Client: This site mixes two kinds of chemistry. One part is a greasy helical face with an arginine on it, which calls for close hydrophobic packing. Beside it runs a strand whose exposed backbone wants hydrogen-bond partners, and acidic residues sit close by. The target is a bacterial AMP-dependent synthetase/ligase domain-containing protein, perhaps only one domain of it, and the binder is a nanobody.
Target sequence: MYPGEIAKSTPDKPAIIMSDTGESMSFLELHEYAERMANLFQAAGLKPGDHVALCLENRMEFLPICWGAHYAGLYYTAISSRLTAPEMAYIINDCGAGAFITSTYKAQEAIELEDDIPHVFAT
Starting nanobody: QVQLQESGGGLVQPGGSLRLSCAASGFTVEYFTMGWFRQAPGKEREFVAASFSFFDLTNYADSVKGRFTISTDNAKNTVYLQMNSLNSGDTAVYYCAAITSSRRAMTKAEKYDYWGQGTQVTVSS

Modelled complex:
């Protein structure tokens, strides 16, 4: 069941609630965020069947970014923020990711020094 | 086909202001890192400002911080550079540029794939 279908019938229903803050995102908000992410991936030249890698801490945007990848027909691999840049680069290359999305400035900075990663996005 | 067209350059007195525009076609500016660079006669092209408006990221050269502001109008597919408190050191040809990612290399001209033709800004007393 896709967030976009639920957003049509119950757009204001909570889809995500953060247990530590109580912050929430409705199904409409989730769907719209996922659409924006799919558009970003497509603008970066990613095609259905391509891969993205994610290094996102415990954050609300994790699920919308995963659904954005799904909307664009992409596979995703989640990477621990505890890894070093060479270890992250190994995983990104092993899965053949065409883009890397991270919520941490230090992960972004470290990975951008690795020349073999084609697109790096920070939230 | 990607095109970038700068406008808004001209002659201005010290302490004055100008607003540069960069109209883009062939791509959506929201999804690109957009940059402004400048080149004075006999000097290398230098970084001025850049943005990736999708995630609200901006970067400024130290020489322009607090005086210049980069902004984007996604509905018009246009990027702006508001230049305040201009001085003679700001005299240059200003270039709009774009790349497809938000990589940390926003300040590195060699990473930008697309360039405008430039617009002259002259600050004279």
């Amino acid at each position: 069941m896709y967030p976009g279908e639920i957003a049509k019938s119950t757009p204001d229903k909570p889809a995500i609630i953060m247990s530590d803050t109580g912050e929430s995102m409705s199904f409409l908000e989730l769907h719209e965020y996922a659409e924006r992410m799919a558009n970003l991936f497509q603008a970066a030249g990613l095609k259905p069947g391509d891969h993205v890698a994610l290094c996102l801490e415990n954050r609300m945007e994790f699920l919308p970014i995963c659904w954005g990848a799904h909307y664009a027909g992409l596979y995703y691999t989640a990477i621990s923020s505890r890894l070093t840049a060479p270890e992250m680069a190994y995983i990104i290359n092993d899965c053949g990711a065409g883009a890397f999305i991270t919520s941490t400035y230090k992960a972004q900075e470290a990975i951008e020094l690795e020349d073999d990663i084609p697109h790096v996005f920070a939230t | 086909q990607v095109q970038l067209q700068e406008s808004g350059g001209g002659l201005v007195q010290p302490g004055g202001s100008l607003r540069l525009s960069c109209a883009a076609s062939g791509f959506t500016v929201e999804y690109f890192t957009m940059g402004w660079f400048r080149q004075a006669p006999g000097k290398e092209r230098e970084f001025v400002a850049a943005s990736f408006s999708f995630f609200d990221l901006t970067n400024y050269a130290d020489s322009v911080k607090g005086r210049f502001t980069i902004s984007t109008d996604n509905a018009k597919n246009t990027v702006y550079l508001q230049m305040n408190s201009l001085n003679s050191g700001d005299t240059a040809v200003y270039y709009c540029a774009a790349i497809t990612s938000s990589r940390r290399a926003m300040t590195k001209a060699e990473k930008y794939d697309y360039w405008g033709q430039g617009t002259q800004v002259t600050v004279s007393s």

Consultant: Numbering simply runs along each chain as shown. Structures and outcomes alike are computed estimates, and only experiments could confirm them. In the starting model, the binder's Phe52, Phe54 and Phe55, in CDR2, cover the target's Leu40, Met37 and Ala122 region. Binder Tyr31, in CDR1, packs nearby, and CDR3 runs along the target's strand. This start is our first reference.

Client: Trial 1 is R104G, in CDR3. The binder's Arg104 only grazes the target's Tyr105, Gln108 and Glu112. Suppose R104G is present: does this become a poorer binder?

Consultant: Yes, a far poorer one, by prediction, so the reference stays. The model finds no dependable placement for the variant, leaving no new contacts to read. Glycine has no side chain to offer, but Arg104's light contacts don't explain so large a loss.

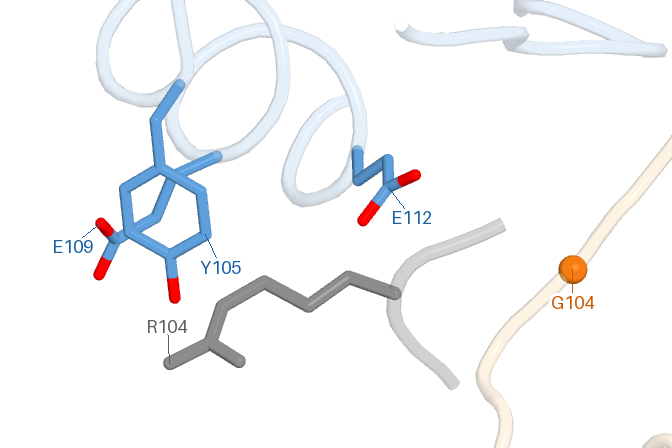
Close-up of R104G laid onto the earlier design's pose, with the old side chain gray, the new one orange and the target's Tyr105, Glu109 and Glu112 blue. Throughout, dashed lines are the polar contacts of just the one model drawn; the description keeps to bonds found in a majority of the models.

Client: Trial 2 is F52L, in CDR2. Phe52 packs against the target's Leu40 and Phe121. How would you summarise the binding consequence?

Consultant: Strongly reduced binding, as predicted, and the reference is unchanged. Again no reliable pose emerges. Leucine is still hydrophobic but lacks the aromatic ring, so the likely cost is lost contact surface between those two residues.

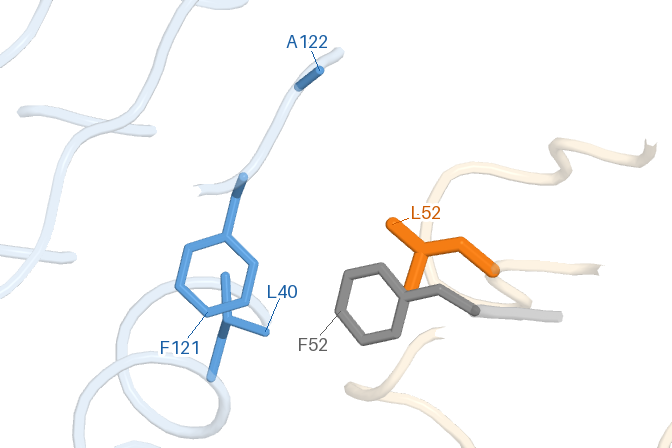
Close-up of F52L with the target's Leu40, Phe121 and Ala122.

Client: Trial 3 pairs F54L in CDR2 with R103Y in CDR3. Phe54 packs on the target's Arg36, Met37 and Leu40, and its backbone hydrogen-bonds to Arg36. Arg103's side chain hydrogen-bonds to the backbone of Ile117. Does the pair damage binding?

Consultant: It does; predicted binding suffers badly, and the reference stands. Neither new residue can be placed with confidence. Leucine gives up an aromatic ring and tyrosine gives up a positive charge, but the trial can't say which change matters more.

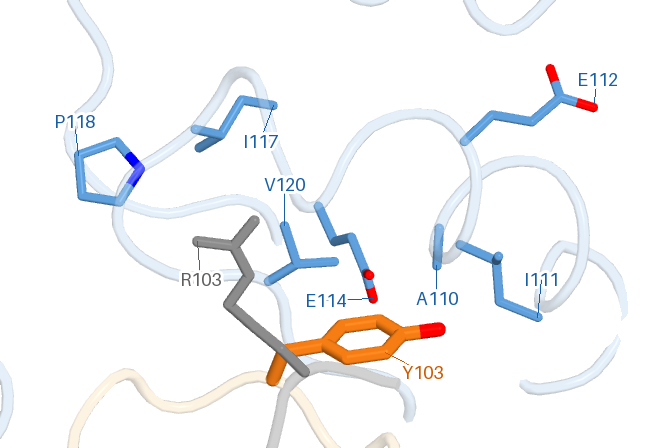
Close-up of R103Y with the target's Ala110, Ile111, Glu112, Glu114, Ile117, Pro118 and Val120.

Client: Trial 4 changes two CDR2 neighbours, F54Y and F55H. Phe54 has the contacts just described, and Phe55 packs on the target's Met37, Ala122 and Thr123. Help or hurt?

Consultant: Hurts, and severely, in the prediction; the reference remains. The variant has no trustworthy pose. Both replacements bring polar groups to a mostly greasy patch, which may be the trouble, though the two effects can't be separated.

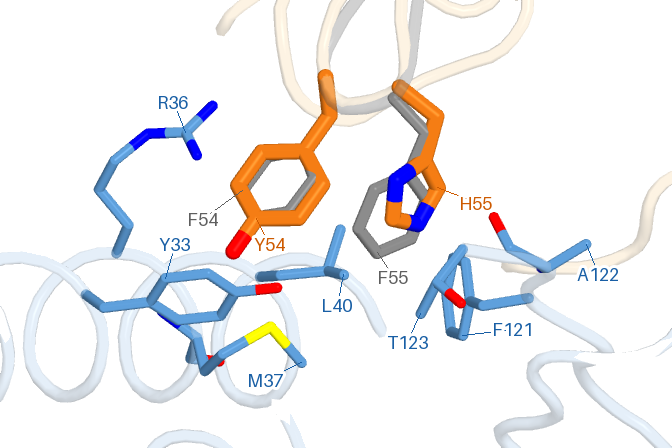
Close-up of F55H and F54Y laid onto the earlier design's pose, with the target's Tyr33, Arg36, Met37, Leu40, Phe121, Ala122 and Thr123.

Client: Trial 5 is F54S alone, so the same packing on the target's Arg36, Met37 and Leu40 is at stake. Is it expected to be affinity-enhancing or affinity-reducing?

Consultant: Expected to be strongly reducing, so the reference is kept. No settled interface is predicted. Here position 54 is tested by itself: serine is small and polar, and probably can't replace the hydrophobic surface of phenylalanine.

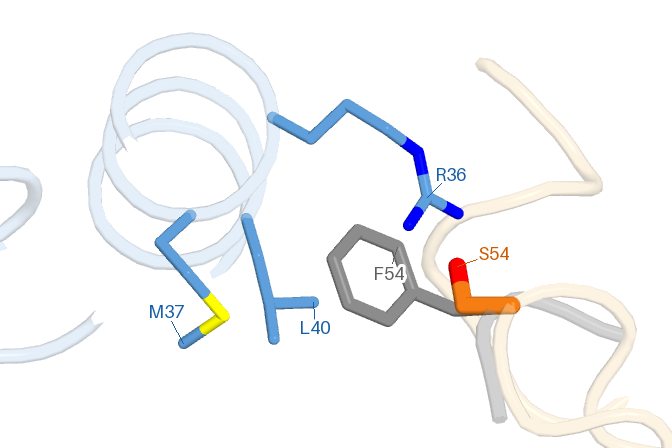
Close-up of F54S laid onto the earlier design's pose, with the target's Arg36, Met37 and Leu40.

Client: Trial 6 is A105R, in CDR3. Ala105 makes only slight contact with the target's Glu112. Suppose arginine is there: is this a poorer binder?

Consultant: No, about as good as before, by prediction, so the change isn't adopted. Arg105 does pack on Glu112 and form a salt bridge with it, as opposite charges should. That contact brings no predicted gain, perhaps because a charge pair in water repays little.

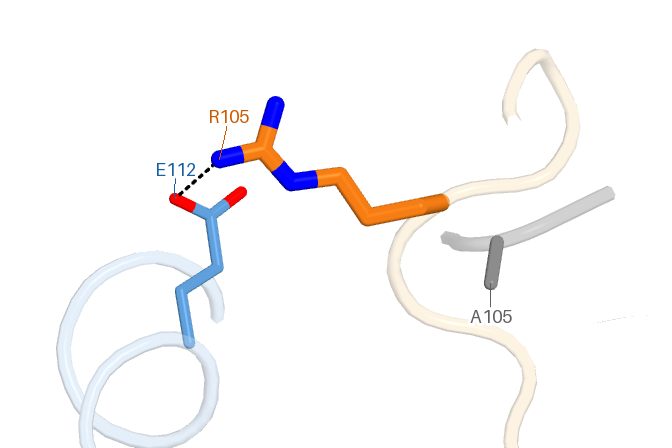
Close-up of A105R with the target's Glu112.

Client: Trial 7 combines L57Q in CDR2 with T100S in CDR3. Leu57 lightly touches the target's Ala122, and Thr100 lightly touches His119. What is the binding consequence?

Consultant: Enhanced binding, as predicted, and both changes go into the new reference. The side chain of Gln57 now hydrogen-bonds to the backbone of Ala122 and Thr123, while Ser100 still makes only faint contact, with His119 and Phe121. The new hydrogen bonds are a plausible source of the gain, but the changes weren't tried apart.

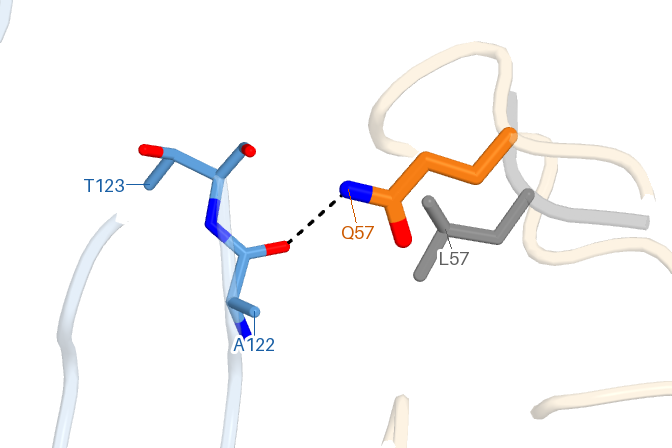
Close-up of L57Q with the target's Ala122 and Thr123.

Client: Trial 8 is S101T, in CDR3, on that updated reference. Ser101 packs on the target's His119. Does the change damage binding?

Consultant: It doesn't; predicted binding holds steady, and the reference keeps its serine. Thr101 packs on His119 just as serine does. The two side chains are alike, both carrying a hydroxyl, which fits the flat result.

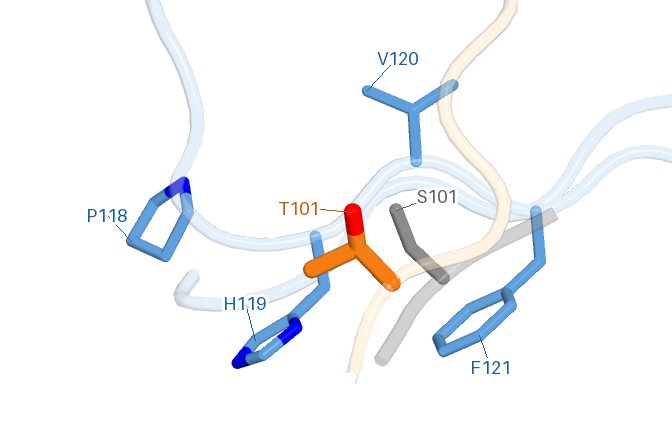
Close-up of S101T with the target's Pro118, His119, Val120 and Phe121.

Client: Trial 9 is Y31L, in CDR1. Tyr31 packs on the target's Asn39, Leu40 and Ala43. Help or hurt?

Consultant: Hurts, according to the prediction, and the reference stays put. Leu31 keeps its packing on Leu40 but loses Asn39 and Ala43. The smaller, non-aromatic side chain probably covers too little of the helix.

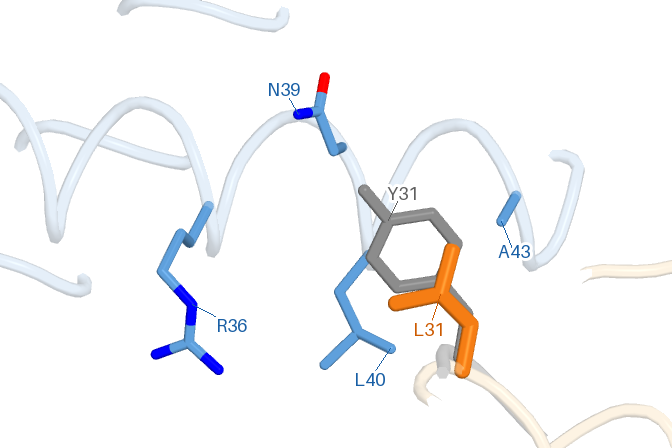
Close-up of Y31L with the target's Arg36, Asn39, Leu40 and Ala43.

Client: Trial 10 returns to the CDR2 pair with F54W and F55V. Phe54 still packs on the target's Arg36, Met37 and Leu40 and bonds to Arg36 through its backbone; Phe55 now packs on Ala122 and Thr123. Enhancing or reducing?

Consultant: Expected to be reducing, by a wide margin, so nothing carries forward. The model again offers no firm pose. Both replacements are hydrophobic, so polarity isn't the issue; one is larger than phenylalanine and the other smaller, and poor fit is a reasonable guess for the pair.

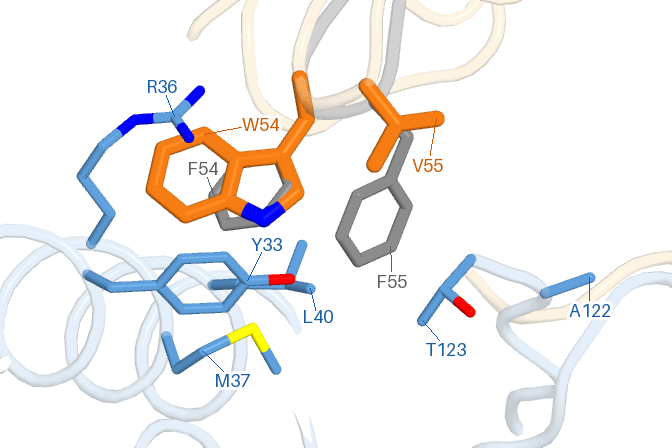
Close-up of F54W and F55V laid onto the earlier design's pose, with the target's Tyr33, Arg36, Met37, Leu40, Ala122 and Thr123.

Client: Trial 11 is R103P, in CDR3. In the current reference, Arg103's side chain hydrogen-bonds to the backbone of the target's Pro118. With proline there, is the binder poorer?

Consultant: No, a better one, by prediction, and R103P joins the reference. Pro103 itself only skims Glu114 and Val120. The gains are at its neighbours: Ser101's side chain hydrogen-bonds to the backbone of Val120, and Arg104 packs on Ala122. Those contacts may outweigh the lost hydrogen bond.

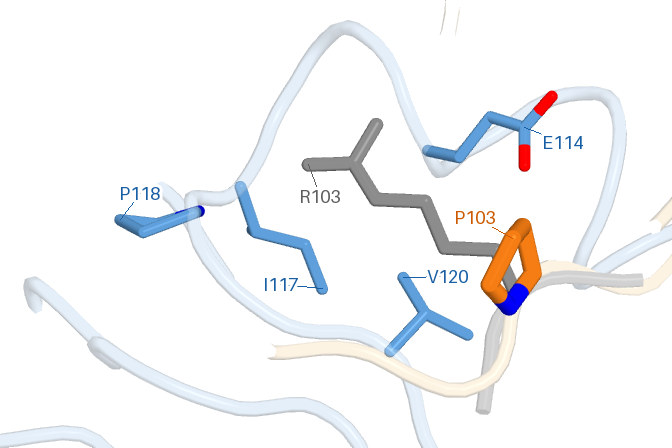
Close-up of R103P with the target's Glu114, Ile117, Pro118 and Val120.

Client: Trial 12 is F54E, in CDR2. Phe54's contacts are unchanged, and the target's Arg36 is right there for a negative charge to meet. What is the consequence?

Consultant: Sharply reduced binding, as predicted; the reference keeps Phe54. No confident arrangement is found, so no salt bridge can be claimed. A charged side chain is a poor stand-in for a hydrophobic one beside Met37 and Leu40, which likely outweighs any attraction to Arg36.

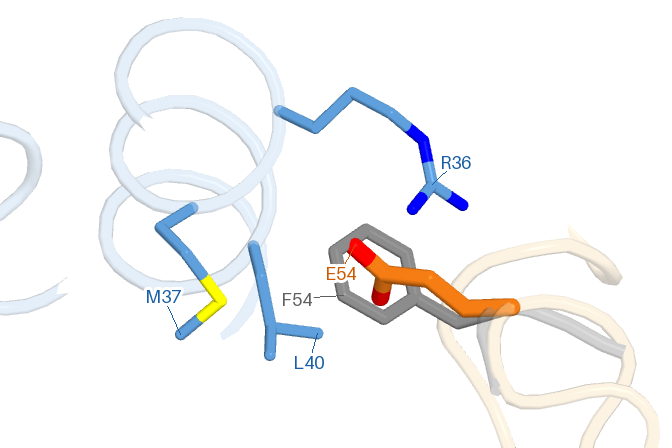
Close-up of F54E laid onto the earlier design's pose, with the target's Arg36, Met37 and Leu40.

Client: Trial 13 makes two CDR3 changes, R104L and K111N. Arg104 now packs on the target's Ala107, Ile111 and Ala122, and Lys111 forms salt bridges with Glu114 and Asp115. Do they damage binding?

Consultant: They don't; predicted binding is stable, and the reference is retained. Leu104 packs only on Ala107, and Asn111 has no lasting contact, while Phe52 gains packing on Leu40. The contacts don't fully explain why so much can be lost at no predicted cost.

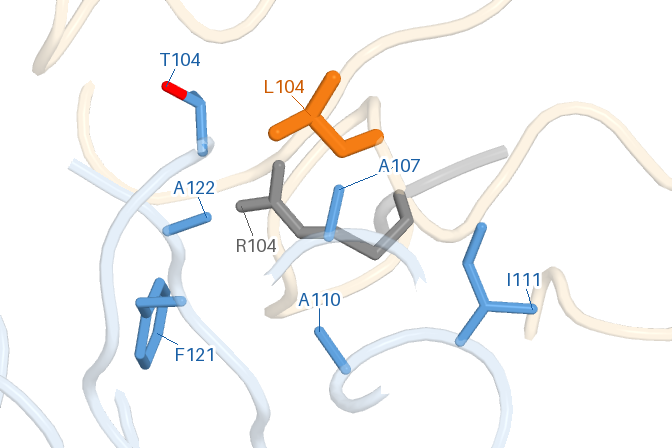
Close-up of R104L with the target's Thr104, Ala107, Ala110, Ile111, Phe121 and Ala122.

Client: Trial 14 is S102P, in CDR3. Ser102 pairs backbone to backbone with the target's Val120, packs on Phe121, and hydrogen-bonds through its side chain to the backbone of Ala122. Help or hurt?

Consultant: Hurts, in the prediction, so Ser102 stays in the reference. Pro102 packs on Val120 and Phe121 but makes neither hydrogen bond. Phe52 gains packing on Leu40, yet Ser100, Ser101 and Arg104 lose contacts with His119, Val120 and Ala122 in turn. Proline has no hydroxyl and suits a hydrogen-bonding position badly, which probably matters here.

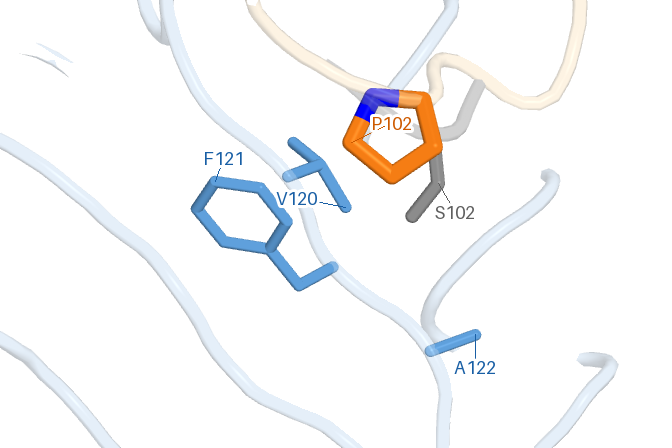
Close-up of S102P with the target's Val120, Phe121 and Ala122.

Client: Trial 15 is S101A, in CDR3. Ser101's side chain hydrogen-bonds to the backbone of the target's Val120. Enhancing or reducing?

Consultant: Expected to be reducing, and the reference is left alone. Ala101 merely brushes His119 and Phe121. Arg104 also loses its packing on Ala122, and Lys111 its salt bridge with Glu114. Alanine has no hydroxyl to make the hydrogen bond, a likely part of the loss.

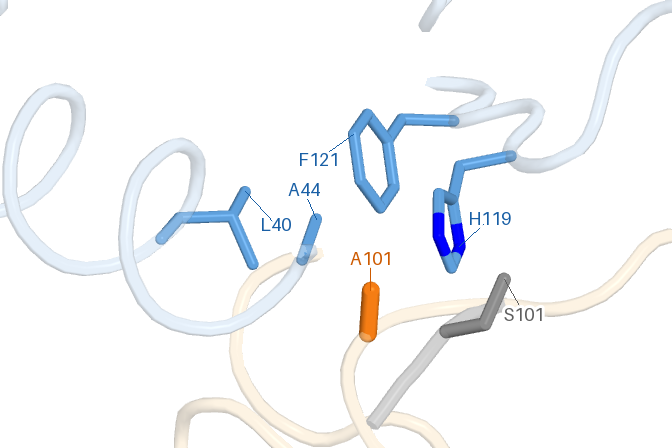
Close-up of S101A, the old binder laid onto the new pose, with the target's Leu40, Ala44, His119 and Phe121.

Client: Trial 16 is R104Y, in CDR3. Arg104 packs on the target's Ala107, Ile111 and Ala122. Suppose tyrosine replaces it: a poorer binder?

Consultant: No, a better one, by prediction, and R104Y enters the reference. Tyr104 packs on Ala107, Ile111 and Ala122 and adds Ala110. Phe52 gains packing on Leu40, and the salt bridge to Glu114 passes from Lys111 to Lys108. An aromatic ring probably suits this small hydrophobic patch better than a charged chain.

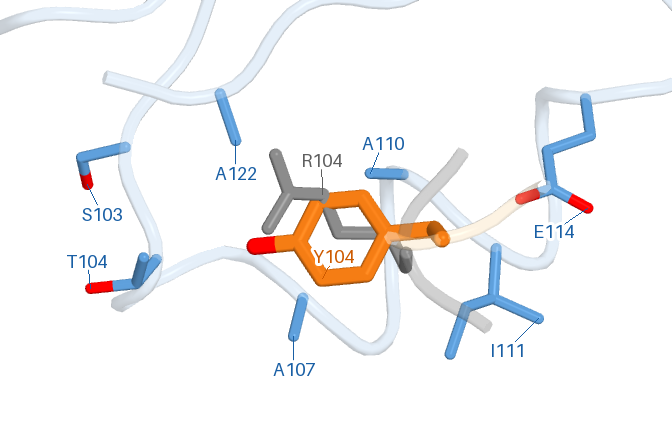
Close-up of R104Y with the target's Ser103, Thr104, Ala107, Ala110, Ile111, Glu114 and Ala122.

Client: Which design stands as the best?

Consultant: The one from trial 16, carrying L57Q, T100S, R103P and R104Y. It is predicted to bind far better than the start.
Final nanobody: QVQLQESGGGLVQPGGSLRLSCAASGFTVEYFTMGWFRQAPGKEREFVAASFSFFDQTNYADSVKGRFTISTDNAKNTVYLQMNSLNSGDTAVYYCAAISSSPYAMTKAEKYDYWGQGTQVTVSS

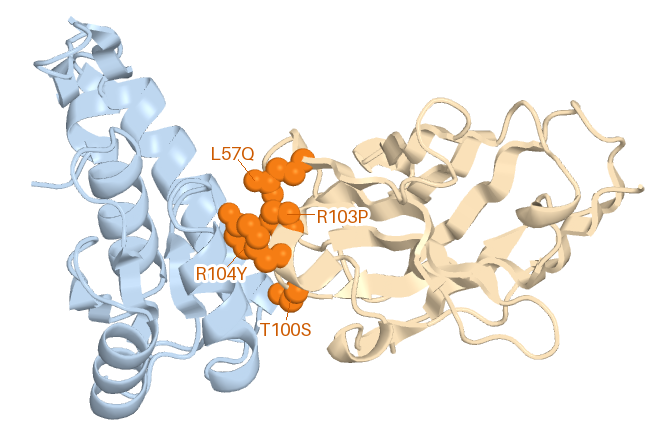
The whole final complex, target pale blue and binder pale orange, with the side chains that differ from the start as orange spheres.

Client: So what does this target want from a binder?

Consultant: The predictions favor aromatic side chains against the helical face. Phe54 matters most clearly: serine and glutamate each fail there alone, and leucine, tyrosine and tryptophan fail in combinations. Phe52 and Tyr31 are each favored over leucine. Phe55 looks worth keeping, though it was only changed alongside Phe54.

Along the strand, the predictions favor small hydroxyl side chains. At 101, serine and threonine do equally well and alanine does worse; at 102, serine is favored over proline. Glutamine at 57 looks useful for reaching backbone, but its gain is shared with T100S.

In CDR3, proline is favored over arginine at 103, and tyrosine over arginine at 104, where glycine does very badly. Lysines 108 and 111 can meet Glu114 and Asp115, but the predictions don't show that either is essential. What they advise against is putting polar or charged groups in place of Phe54, removing hydroxyls that bond to the strand, and counting on an added salt bridge, such as A105R's, to improve binding.